# Single and paired mutations at the interface of an antibody Fv with a Comamonadaceae tetratricopeptide repeat protein

The only tryptophan of the target lies in a helix at the edge of the modelled epitope, close to a tyrosine, a proline and several glutamates. The target is a tetratricopeptide repeat protein from Comamonadaceae, and the chain shown may be one domain of it. Repeats of this family are helical and often mediate protein–protein contacts.

Nothing described here was made or assayed: the structures and the effects on binding alike are computed.

Target sequence: MDPRAQKEAQLTEALNAYAEGQFDEAIVKLTPLADAPELPLTLQIKARKFMAFSHCAAGRPRPCRQQFELALEQDPTFQLTEAEKGHPVWGREFINARNAARSKRNTRKTS

The binder is an antibody Fv, a heavy and a light variable domain. Residues are numbered sequentially along each chain as shown.

Starting design: VH: EVKLEESGGGLVQPGGSMKLSCVASRFALSFMIVNWVRQSPEKGLEWVAQINIPVLSPATHYAESVKGRFTISRDDSKSSVYLQMNNLRAEDTGIYYCTGHGFQNWGQGTLVTVSA VL: DIVMTQAAPSVPVTPGESVSISCRSSKSLVNKNGIIYLYWFLQRPGQSPQLLIYRNTKRQSGVPDRFSGSGSGTAFTLRISRVEAEDVGVYYCMQATEDSHTFGAGTKLELK

Co-folded model of the target and the binder:
Amino acid sequence: MDPRAQKEAQLTEALNAYAEGQFDEAIVKLTPLADAPELPLTLQIKARKFMAFSHCAAGRPRPCRQQFELALEQDPTFQLTEAEKGHPVWGREFINARNAARSKRNTRKTS
Amino acid sequence: EVKLEESGGGLVQPGGSMKLSCVASRFALSFMIVNWVRQSPEKGLEWVAQINIPVLSPATHYAESVKGRFTISRDDSKSSVYLQMNNLRAEDTGIYYCTGHGFQNWGQGTLVTVSA
Amino acid sequence: DIVMTQAAPSVPVTPGESVSISCRSSKSLVNKNGIIYLYWFLQRPGQSPQLLIYRNTKRQSGVPDRFSGSGSGTAFTLRISRVEAEDVGVYYCMQATEDSHTFGAGTKLELK
């Protein structure tokens, strides 16, 4: 199995761990995927999004927001789906992360 | 604390239809696998259907005994999962539980009685 | 579908004793990654099922350490050391190895 296919299979396993409510296991599995050079940026961002979801679902909103901030640093166009935005915990944390990213951008000088 | 609540059960005649709902407090089931499990004196616990999270397509799976008659669906914006049951049979009678979070969270169940 | 067999419909026990409940599958539950998707549940009278053990050996949070799961292949055991009155109920094994999940018929734990 080629290296990208291996990483994609590992991502599927991590997403299933999340989906089964095994949030700490999911985070352990997702961590090496969020920066894996074998994966395209879209899948690296997906891994980071589900790390955020896992932290928020486990009652850890600050690590949740931090993962959203990291995702937005990698890809400023990153968005949650409309259904995801409606979530009362990580929907709020995503808004906070996006506001923090906008504040950093606003304090920088334009080139 | 997660609380699940099933609703929509009741008495129905063979061949009839019924839709069950499972609602979780404060979106606890949002974006997680949800299963329906039923219980009868004759068969004990019986897995009925599963719906995965949207990023996994979402895949749905059914027990052979209900395939083609039951449809599981979800609306994560409402933290809800549904079970549409068509062409009901006497052997579908039982208490229907929704369960999520890797079978950690269960509702109290809703009774479905299929009787002439 | 994989058939799950709990051969004993009931097991009598004296409080303080240890007991084992058996579950057998019609196929190996070990997947290609070595993971065993076997679950144990307790249903106390009048209550919904409660998860005790997931992935064969992992104890769910809040479950006392006197509960342990073991086994591989097609033969699995739930061990309960120092049984207490609150342990009364029906114990079910379940496999989630394939898309279709199946439960055993249950084993009722009864105090003498």

The tryptophan is target W90. In the starting model, heavy F31 in CDR-H1 lies against it and against Y18, A83 and E84. Heavy V55 and L56 in CDR-H2 cover L15, with V55 also reaching K46 and F50. Light R55 in CDR-L2 forms salt bridges with E20 and E25. Each candidate below carries mutations on the working design, the best so far.

## Heavy F27R/G102L

For the binder carrying heavy F27R/G102L, the association with the target is predicted to be strongly disfavored relative to the working design, which is kept. F27, in CDR-H1, rests on target H87 and P88, while G102, in CDR-H3, pairs backbone to backbone with E20. The model does not settle on contacts for either replacement. Arginine puts a charge where a nonpolar ring sat, which may suit H87 and P88 poorly, but the two mutations are not separated.

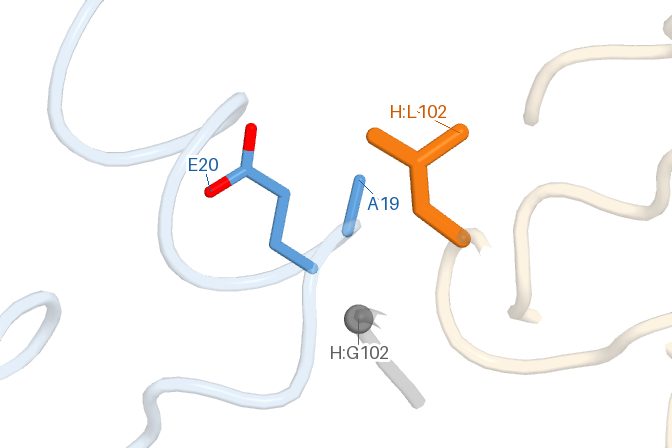
Heavy G102L near target A19 and E20, with the old side chain in gray, the new one in orange and the target in blue. The close-ups each come from a single predicted structure, whose polar contacts are dashed; the text follows the consensus of the predictions, so the two can differ.

## Heavy I33F/light N33P

The heavy I33F/light N33P candidate, modelled in complex with the target, is seemingly a weaker binder, and the working design stands. Heavy I33, in CDR-H1, touches A19 and shares a backbone-to-backbone hydrogen bond with it. Light N33, in CDR-L1, makes only marginal contact with E13. The new contacts of both residues are unresolved, so the model offers no clear reason for the loss.

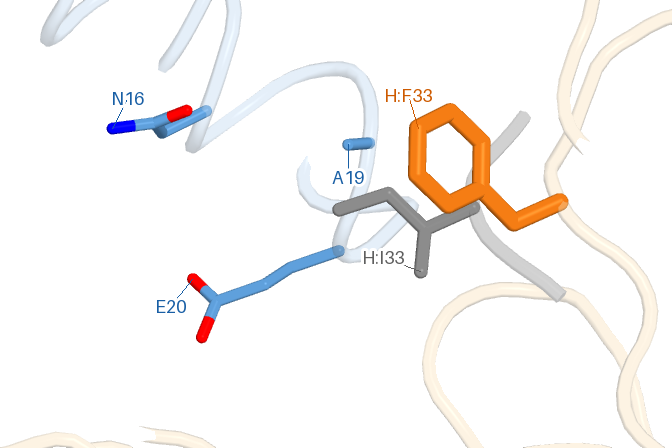
Heavy I33F beside target N16, A19 and E20.

## Heavy I53V/light R55L

Heavy I53V together with light R55L is predicted to weaken binding to the target by a large margin, so neither is carried forward. I53, in CDR-H2, sits on Y18 and A19, and light R55 holds its salt bridges with E20 and E25. The model leaves the replacements' contacts uncertain. Leucine has no charge to answer the two glutamates, a likely part of the loss, though valine's share is unknown.

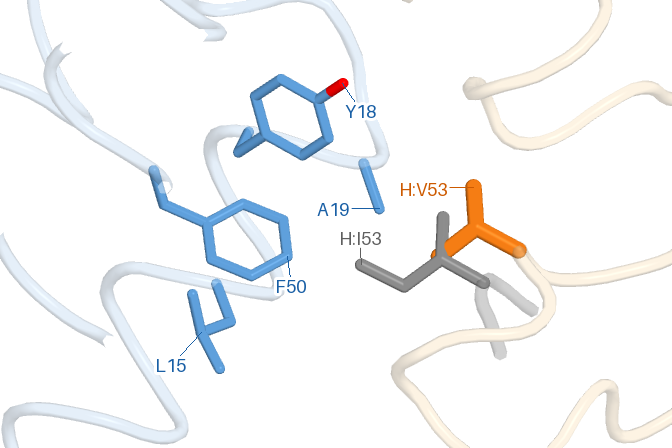
Heavy I53V among target L15, Y18, A19 and F50.

## Heavy F27M/I33Y

For the binder carrying heavy F27M/I33Y, the association with the target is predicted to be on par with the working design, which is retained. M27 loses the steady contact that F27 has with H87 and P88. Y33 still rests on A19 but lacks the backbone hydrogen bond of I33. The binder also shifts: V55 gains F53 and E84 and loses K46, the Q104 side chain bonds to the backbone of E20, I53 leaves A19 and L56 leaves L15. These gains and losses may roughly offset one another.

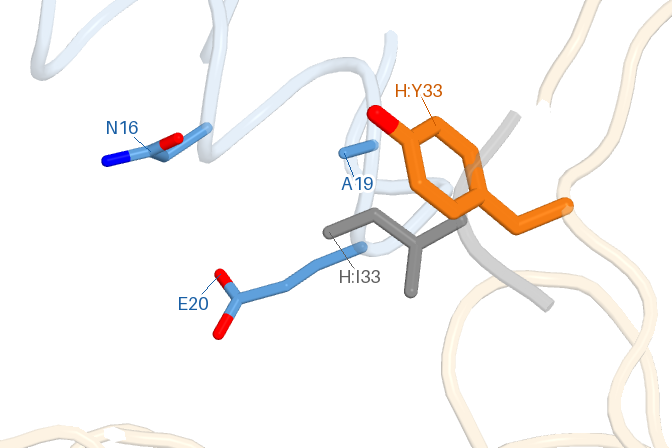
Heavy I33Y beside target N16, A19 and E20.

## Heavy F27R/Q104S

The heavy F27R/Q104S candidate, modelled in complex with the target, is seemingly a weaker binder, and the working design is unchanged. F27 covers H87 and P88, whereas Q104, in CDR-H3, has slight contact with E20, G21 and Q22. Neither new side chain is placed reliably. As before, a charge replacing a nonpolar ring at position 27 may be unfavorable, but serine at 104 could also contribute.

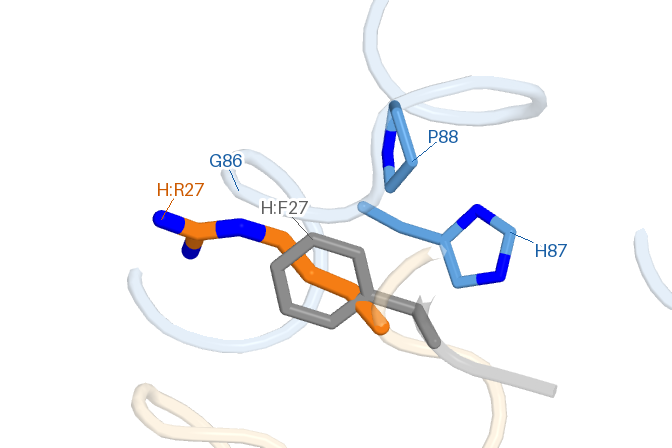
Heavy F27R, laid onto the earlier design's pose, near target G86, H87 and P88.

## Heavy L56G/light R55L

Heavy L56G with light R55L is predicted to weaken binding to the target greatly, and the working design remains in place. L56, in CDR-H2, lies against L15, and light R55 is the salt-bridge partner of E20 and E25. No dependable contacts emerge for the replacements. Glycine has no side chain to cover L15 and leucine no charge for the glutamates, so either could plausibly account for the loss.

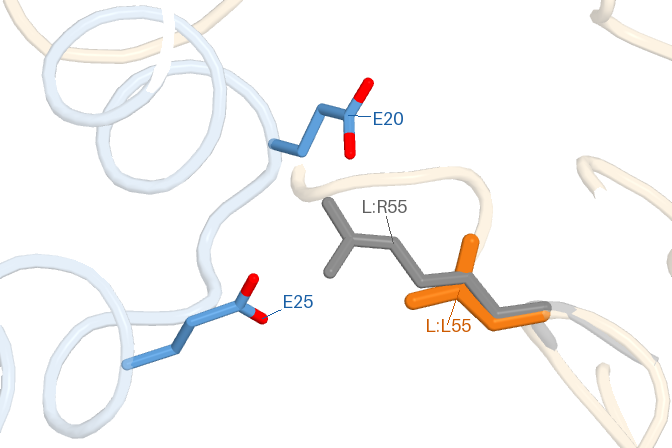
Light R55L, laid onto the earlier design's pose, near target E20 and E25.

## Heavy G102P/light Y54L

For the binder carrying heavy G102P/light Y54L, the association with the target is predicted to be on par with the working design, which is not replaced. P102 touches E20 but gives up the backbone pairing that G102 has there. Light Y54, a framework residue beside CDR-L2, makes little contact with Q22, and L54 rests on it more fully. With a shift of the binder, heavy S30 gains contact and a hydrogen bond with H87, and F31 reaches C56. I33 loses its backbone bond to A19, I53 its contact with A19, and V55 its contact with K46. The new contacts may compensate for those lost.

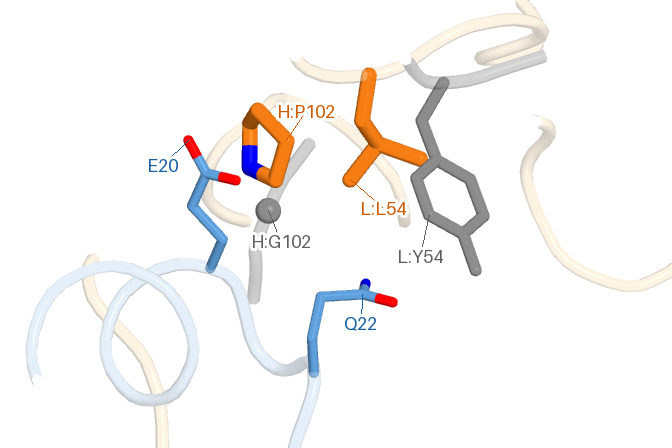
Light Y54L and heavy G102P near target E20 and Q22.

## Heavy F27Y/S30R

The heavy F27Y/S30R candidate, modelled in complex with the target, is seemingly a weaker binder, so the working design is kept. Both residues belong to CDR-H1: F27 sits on H87 and P88, and S30 has minor contact with Y18 and W90. The model does not fix contacts for Y27 or R30. The long, charged arginine may be hard to accommodate near two aromatic residues, but the effect of tyrosine is not isolated.

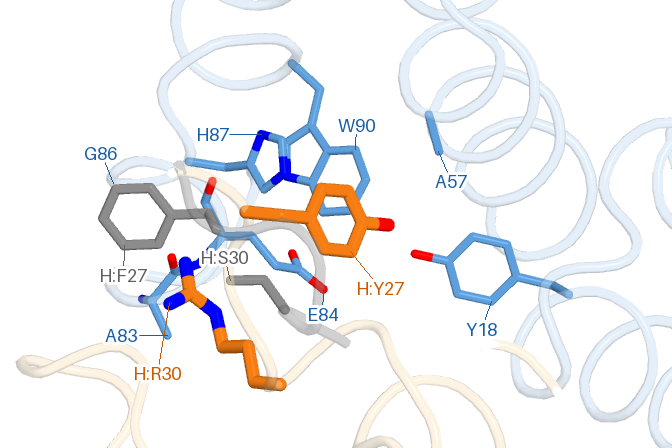
Heavy F27Y and S30R, laid onto the earlier design's pose, near target Y18, H87 and W90.

## Heavy H101Y/G102R

Heavy H101Y and G102R together are predicted to weaken binding to the target by a wide margin, and neither enters the working design. Both lie in CDR-H3. The side chain of H101 hydrogen-bonds to the backbone of G21 and rests on G21 and F23, while G102 pairs with the backbone of E20. The replacements have no reliably modelled contacts. Losing the histidine's hydrogen bond would be costly, but whether tyrosine replaces it cannot be told.

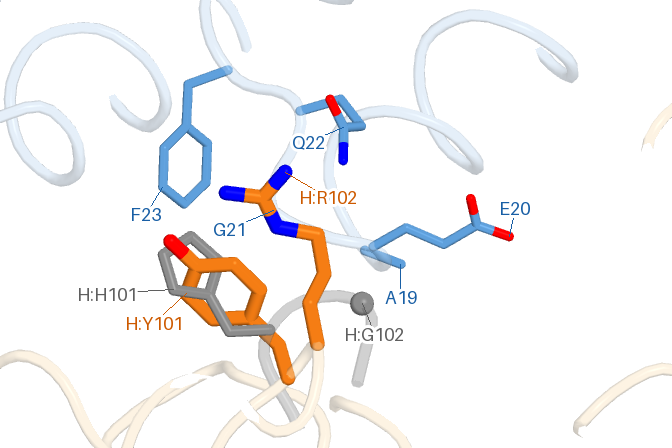
Heavy H101Y and G102R near target E20, G21 and F23.

## Heavy I33Q/light I35T

For the binder carrying heavy I33Q/light I35T, the association with the target is predicted to be strongly favored over the working design, and both mutations are carried forward. Q33 keeps the contact and the backbone pairing that I33 has with A19. In CDR-L1, neither I35 nor T35 has a steady contact with the target. Elsewhere, heavy F27 gains A57, V89 and W90 and gives up P88. These contacts do not explain so large a gain, nor do they show which mutation matters.

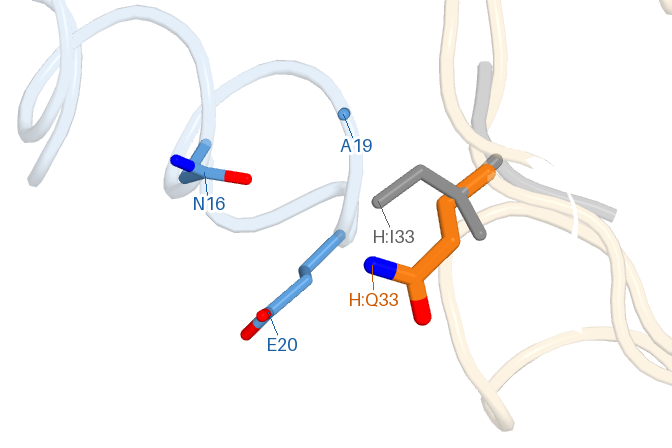
Heavy I33Q beside target N16, A19 and E20.

## Heavy F31W/light Y39K

The heavy F31W/light Y39K candidate, modelled in complex with the target, is seemingly a much weaker binder, and the working design with Q33 and T35 stands. W31 keeps the backbone hydrogen bond to Y18 and the contact with W90, and gains contact with Y18, but loses E84 and H87. In CDR-L1, Y39 is only marginally in contact with E20, whereas K39 forms a salt bridge with it. Heavy F27 loses A57, V89 and W90. The lost nonpolar contact may outweigh the added salt bridge.

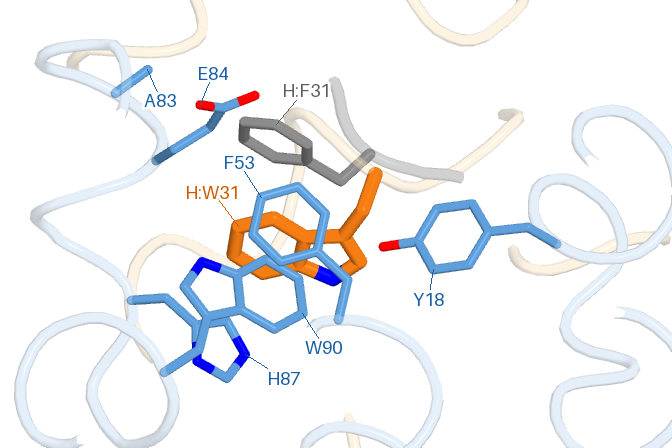
Heavy F31W near target Y18, E84, H87 and W90.

## Heavy V55A/light N33L

Heavy V55A with light N33L is predicted to strengthen binding to the target plainly, and both join the working design. A55 gives up L15 and K46 and keeps F50, which heavy I53 now also touches. Light L33 lies against A9, Q10 and E13, where N33 has no steady contact, and light N31 gains a hydrogen bond to E13. F27 returns to P88 and leaves A57, V89 and W90. The nonpolar leucine probably benefits from this new contact, but the alanine may contribute as well.

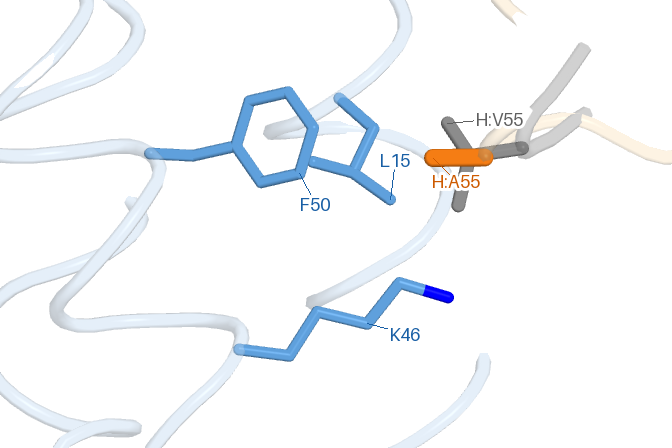
Heavy V55A near target L15, K46 and F50.

## Heavy N52K/light K58N

For the binder carrying heavy N52K/light K58N, the association with the target is predicted to be strongly disfavored relative to the working design, which is unchanged. Heavy N52, in CDR-H2, has slight contact with A19, and K52 has none that is steady. Light K58, in CDR-L2, forms a salt bridge with E25 that the uncharged N58 loses, a likely contributor. Heavy F31 also loses its backbone bond to Y18 and its contact with A83, F27 leaves P88, and L56 gains F50.

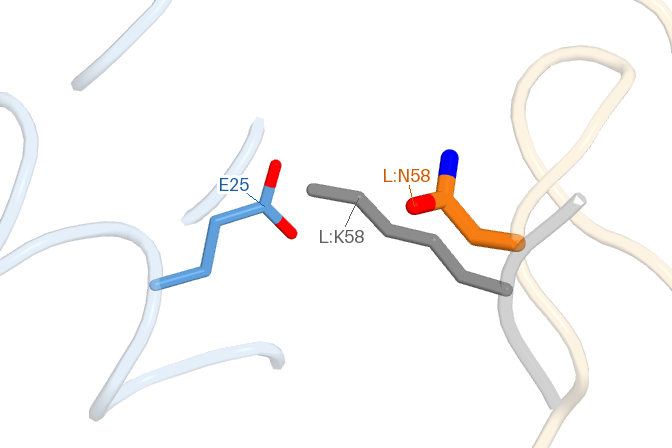
Light K58N beside target E25.

## Heavy L56F/light Y54N

The heavy L56F/light Y54N candidate, modelled in complex with the target, is seemingly a much weaker binder, and the working design is retained. L56 lies on L15 and N16, while F56 keeps L15 and exchanges N16 for T12. Light Y54 contacts and hydrogen-bonds to Q22, whereas N54 bonds to E20 instead. F27 trades P88 for A57, and F31 loses A83 and its backbone bond to Y18. That lost hydrogen bond may be part of the cost.

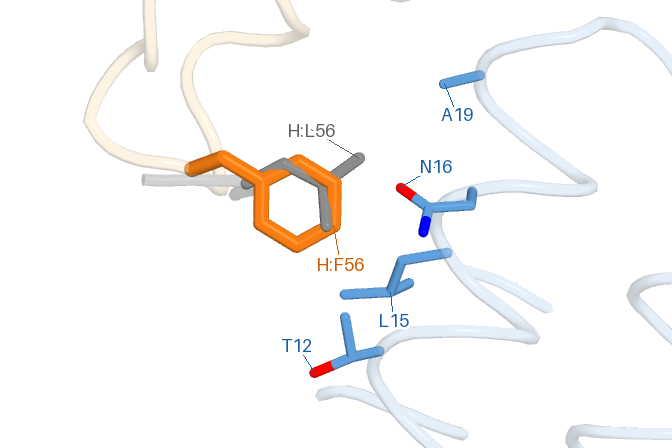
Heavy L56F near target T12, L15, N16 and A19.

## Heavy F31Y/I53W

Heavy F31Y and I53W in the binder are predicted to weaken binding to the target, and the working design remains as it was. Y31 keeps the backbone bond to Y18 and the contacts with H87 and W90, but loses A83 and E84. I53 sits on Y18, A19 and F50, and W53 keeps only F50. L56 also leaves N16. The larger tryptophan may fit this position less well than isoleucine.

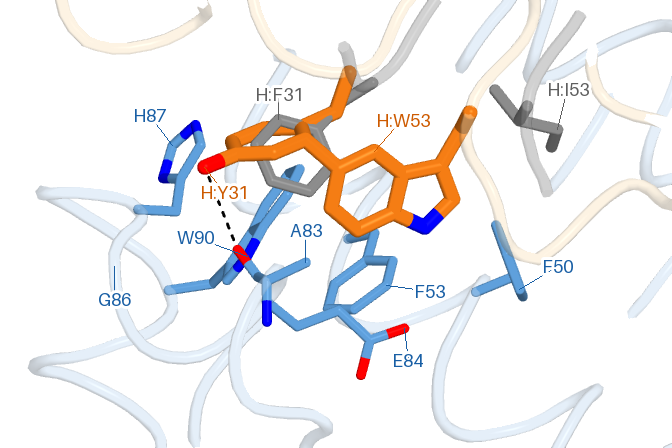
Heavy F31Y and I53W near target F50, E84, H87 and W90.

## Heavy G102R/light R55K

For the binder carrying heavy G102R/light R55K, the association with the target is predicted to be strongly disfavored relative to the working design, which is kept. G102 has marginal contact with A19 and E20, and R102 adds a salt bridge with E20. Light K55 retains the salt bridges of R55 with E20 and E25. The one recorded loss is light Y39's contact with E20, too little to explain the size of the drop.

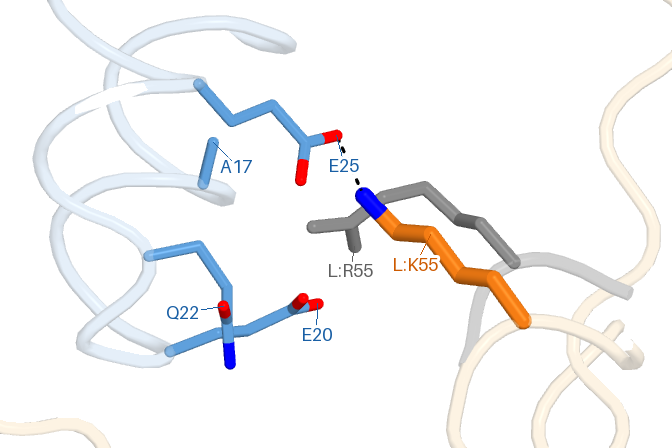
Light R55K near target A17, E20, Q22 and E25.

## Heavy F31Y/G102K

The heavy F31Y/G102K candidate, modelled in complex with the target, is seemingly a much weaker binder, and neither mutation is adopted. Y31 keeps E84, H87 and W90 but loses A83 and the backbone bond to Y18. K102 gains a salt bridge with E20, a hydrogen bond to N16 and backbone pairing with A19, while Q33 loses its own pairing there. F27 leaves P88, and I53 leaves A19. Light R55 now lies close to target K29, where like charges may repel.

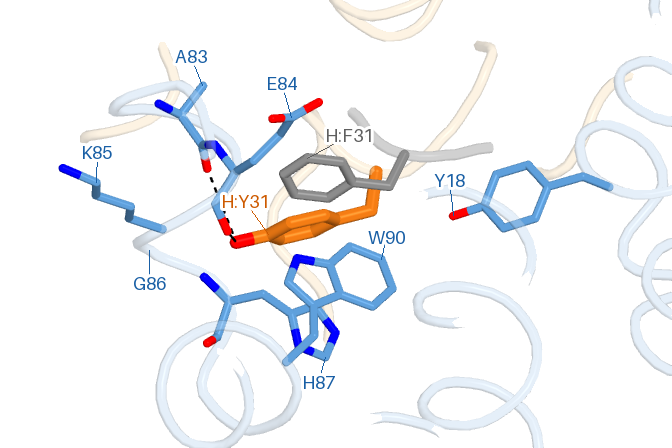
Heavy F31Y near target Y18, A83, H87 and W90.

## Heavy Q33N/L56I

Heavy Q33N with L56I is predicted to weaken binding to the target by a large margin, so the working design is not changed. N33 keeps both the contact and the backbone pairing with A19, and I56 still lies on L15 and N16. Light Y54 even gains contact and a hydrogen bond with E25. The listed contacts therefore do not account for the loss.

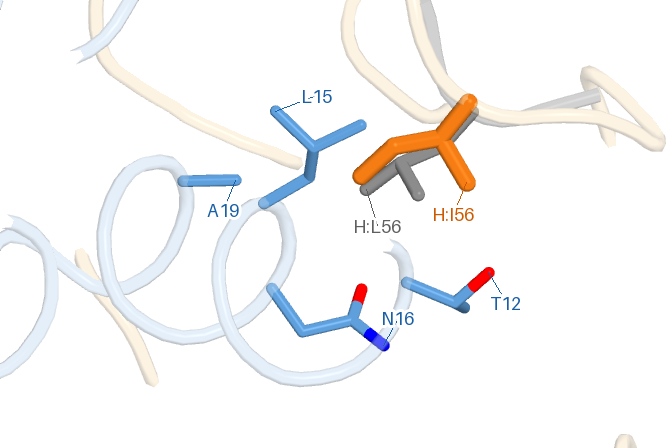
Heavy L56I near target T12, L15, N16 and A19.

## The final design

The best design overall carries heavy I33Q/V55A and light N33L/I35T, and is predicted to bind far better than the starting design.

Final design: VH: EVKLEESGGGLVQPGGSMKLSCVASRFALSFMQVNWVRQSPEKGLEWVAQINIPALSPATHYAESVKGRFTISRDDSKSSVYLQMNNLRAEDTGIYYCTGHGFQNWGQGTLVTVSA VL: DIVMTQAAPSVPVTPGESVSISCRSSKSLVNKLGTIYLYWFLQRPGQSPQLLIYRNTKRQSGVPDRFSGSGSGTAFTLRISRVEAEDVGVYYCMQATEDSHTFGAGTKLELK

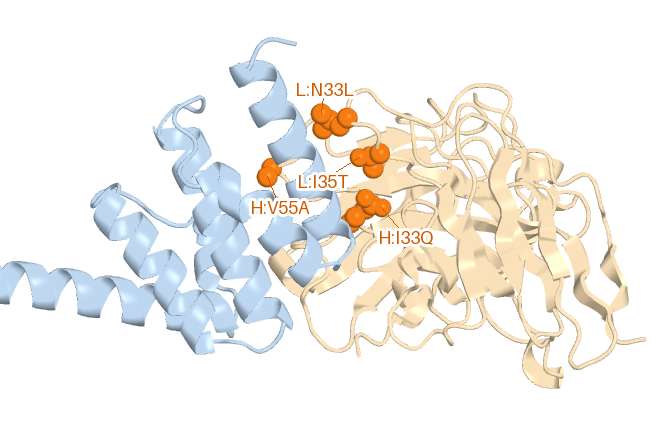
The whole final complex, with the target in pale blue, the binder in pale orange and the side chains that differ from the start as orange spheres.

## What this target wants from a binder

The predictions favor a nonpolar heavy-chain surface flanked by a polar and positively charged light-chain edge. Heavy F31 is the center of the first, touching A83, E84, H87 and W90 while its backbone bonds to Y18. Both candidates with tyrosine there and the one with tryptophan are predicted to be weaker, so phenylalanine is the safer choice, although every one carries a second mutation.

In CDR-H2, the predictions favor isoleucine at 53 and leucine at 56, over Y18, A19, F50, L15 and N16. All replacements tried at either position accompany losses. Alanine at 55 belongs to a favorable pair. At heavy 33, glutamine is the residue to keep: the phenylalanine and asparagine candidates fare worse, and the tyrosine candidate only matches the starting design. At heavy 27, arginine is best avoided, while methionine appears in a candidate that holds even.

On the light chain, E20 and E25 call for positive charge from R55 and K58. Lysine at 55 keeps the salt bridges but appears in a much weaker candidate, so arginine remains preferable. L33 offers a nonpolar contact for A9, beside polar N31 and T35, which both hydrogen-bond to E13 in the final model.

Heavy H101, against G21 and F23, is best left alone. At heavy 102, added positive charge is a poor bet even where it reaches E20: all three such candidates are predicted to be much weaker. Glycine is the safe choice there, and proline is tolerated in one pair. Because all the mutations were tried in pairs, these preferences remain provisional.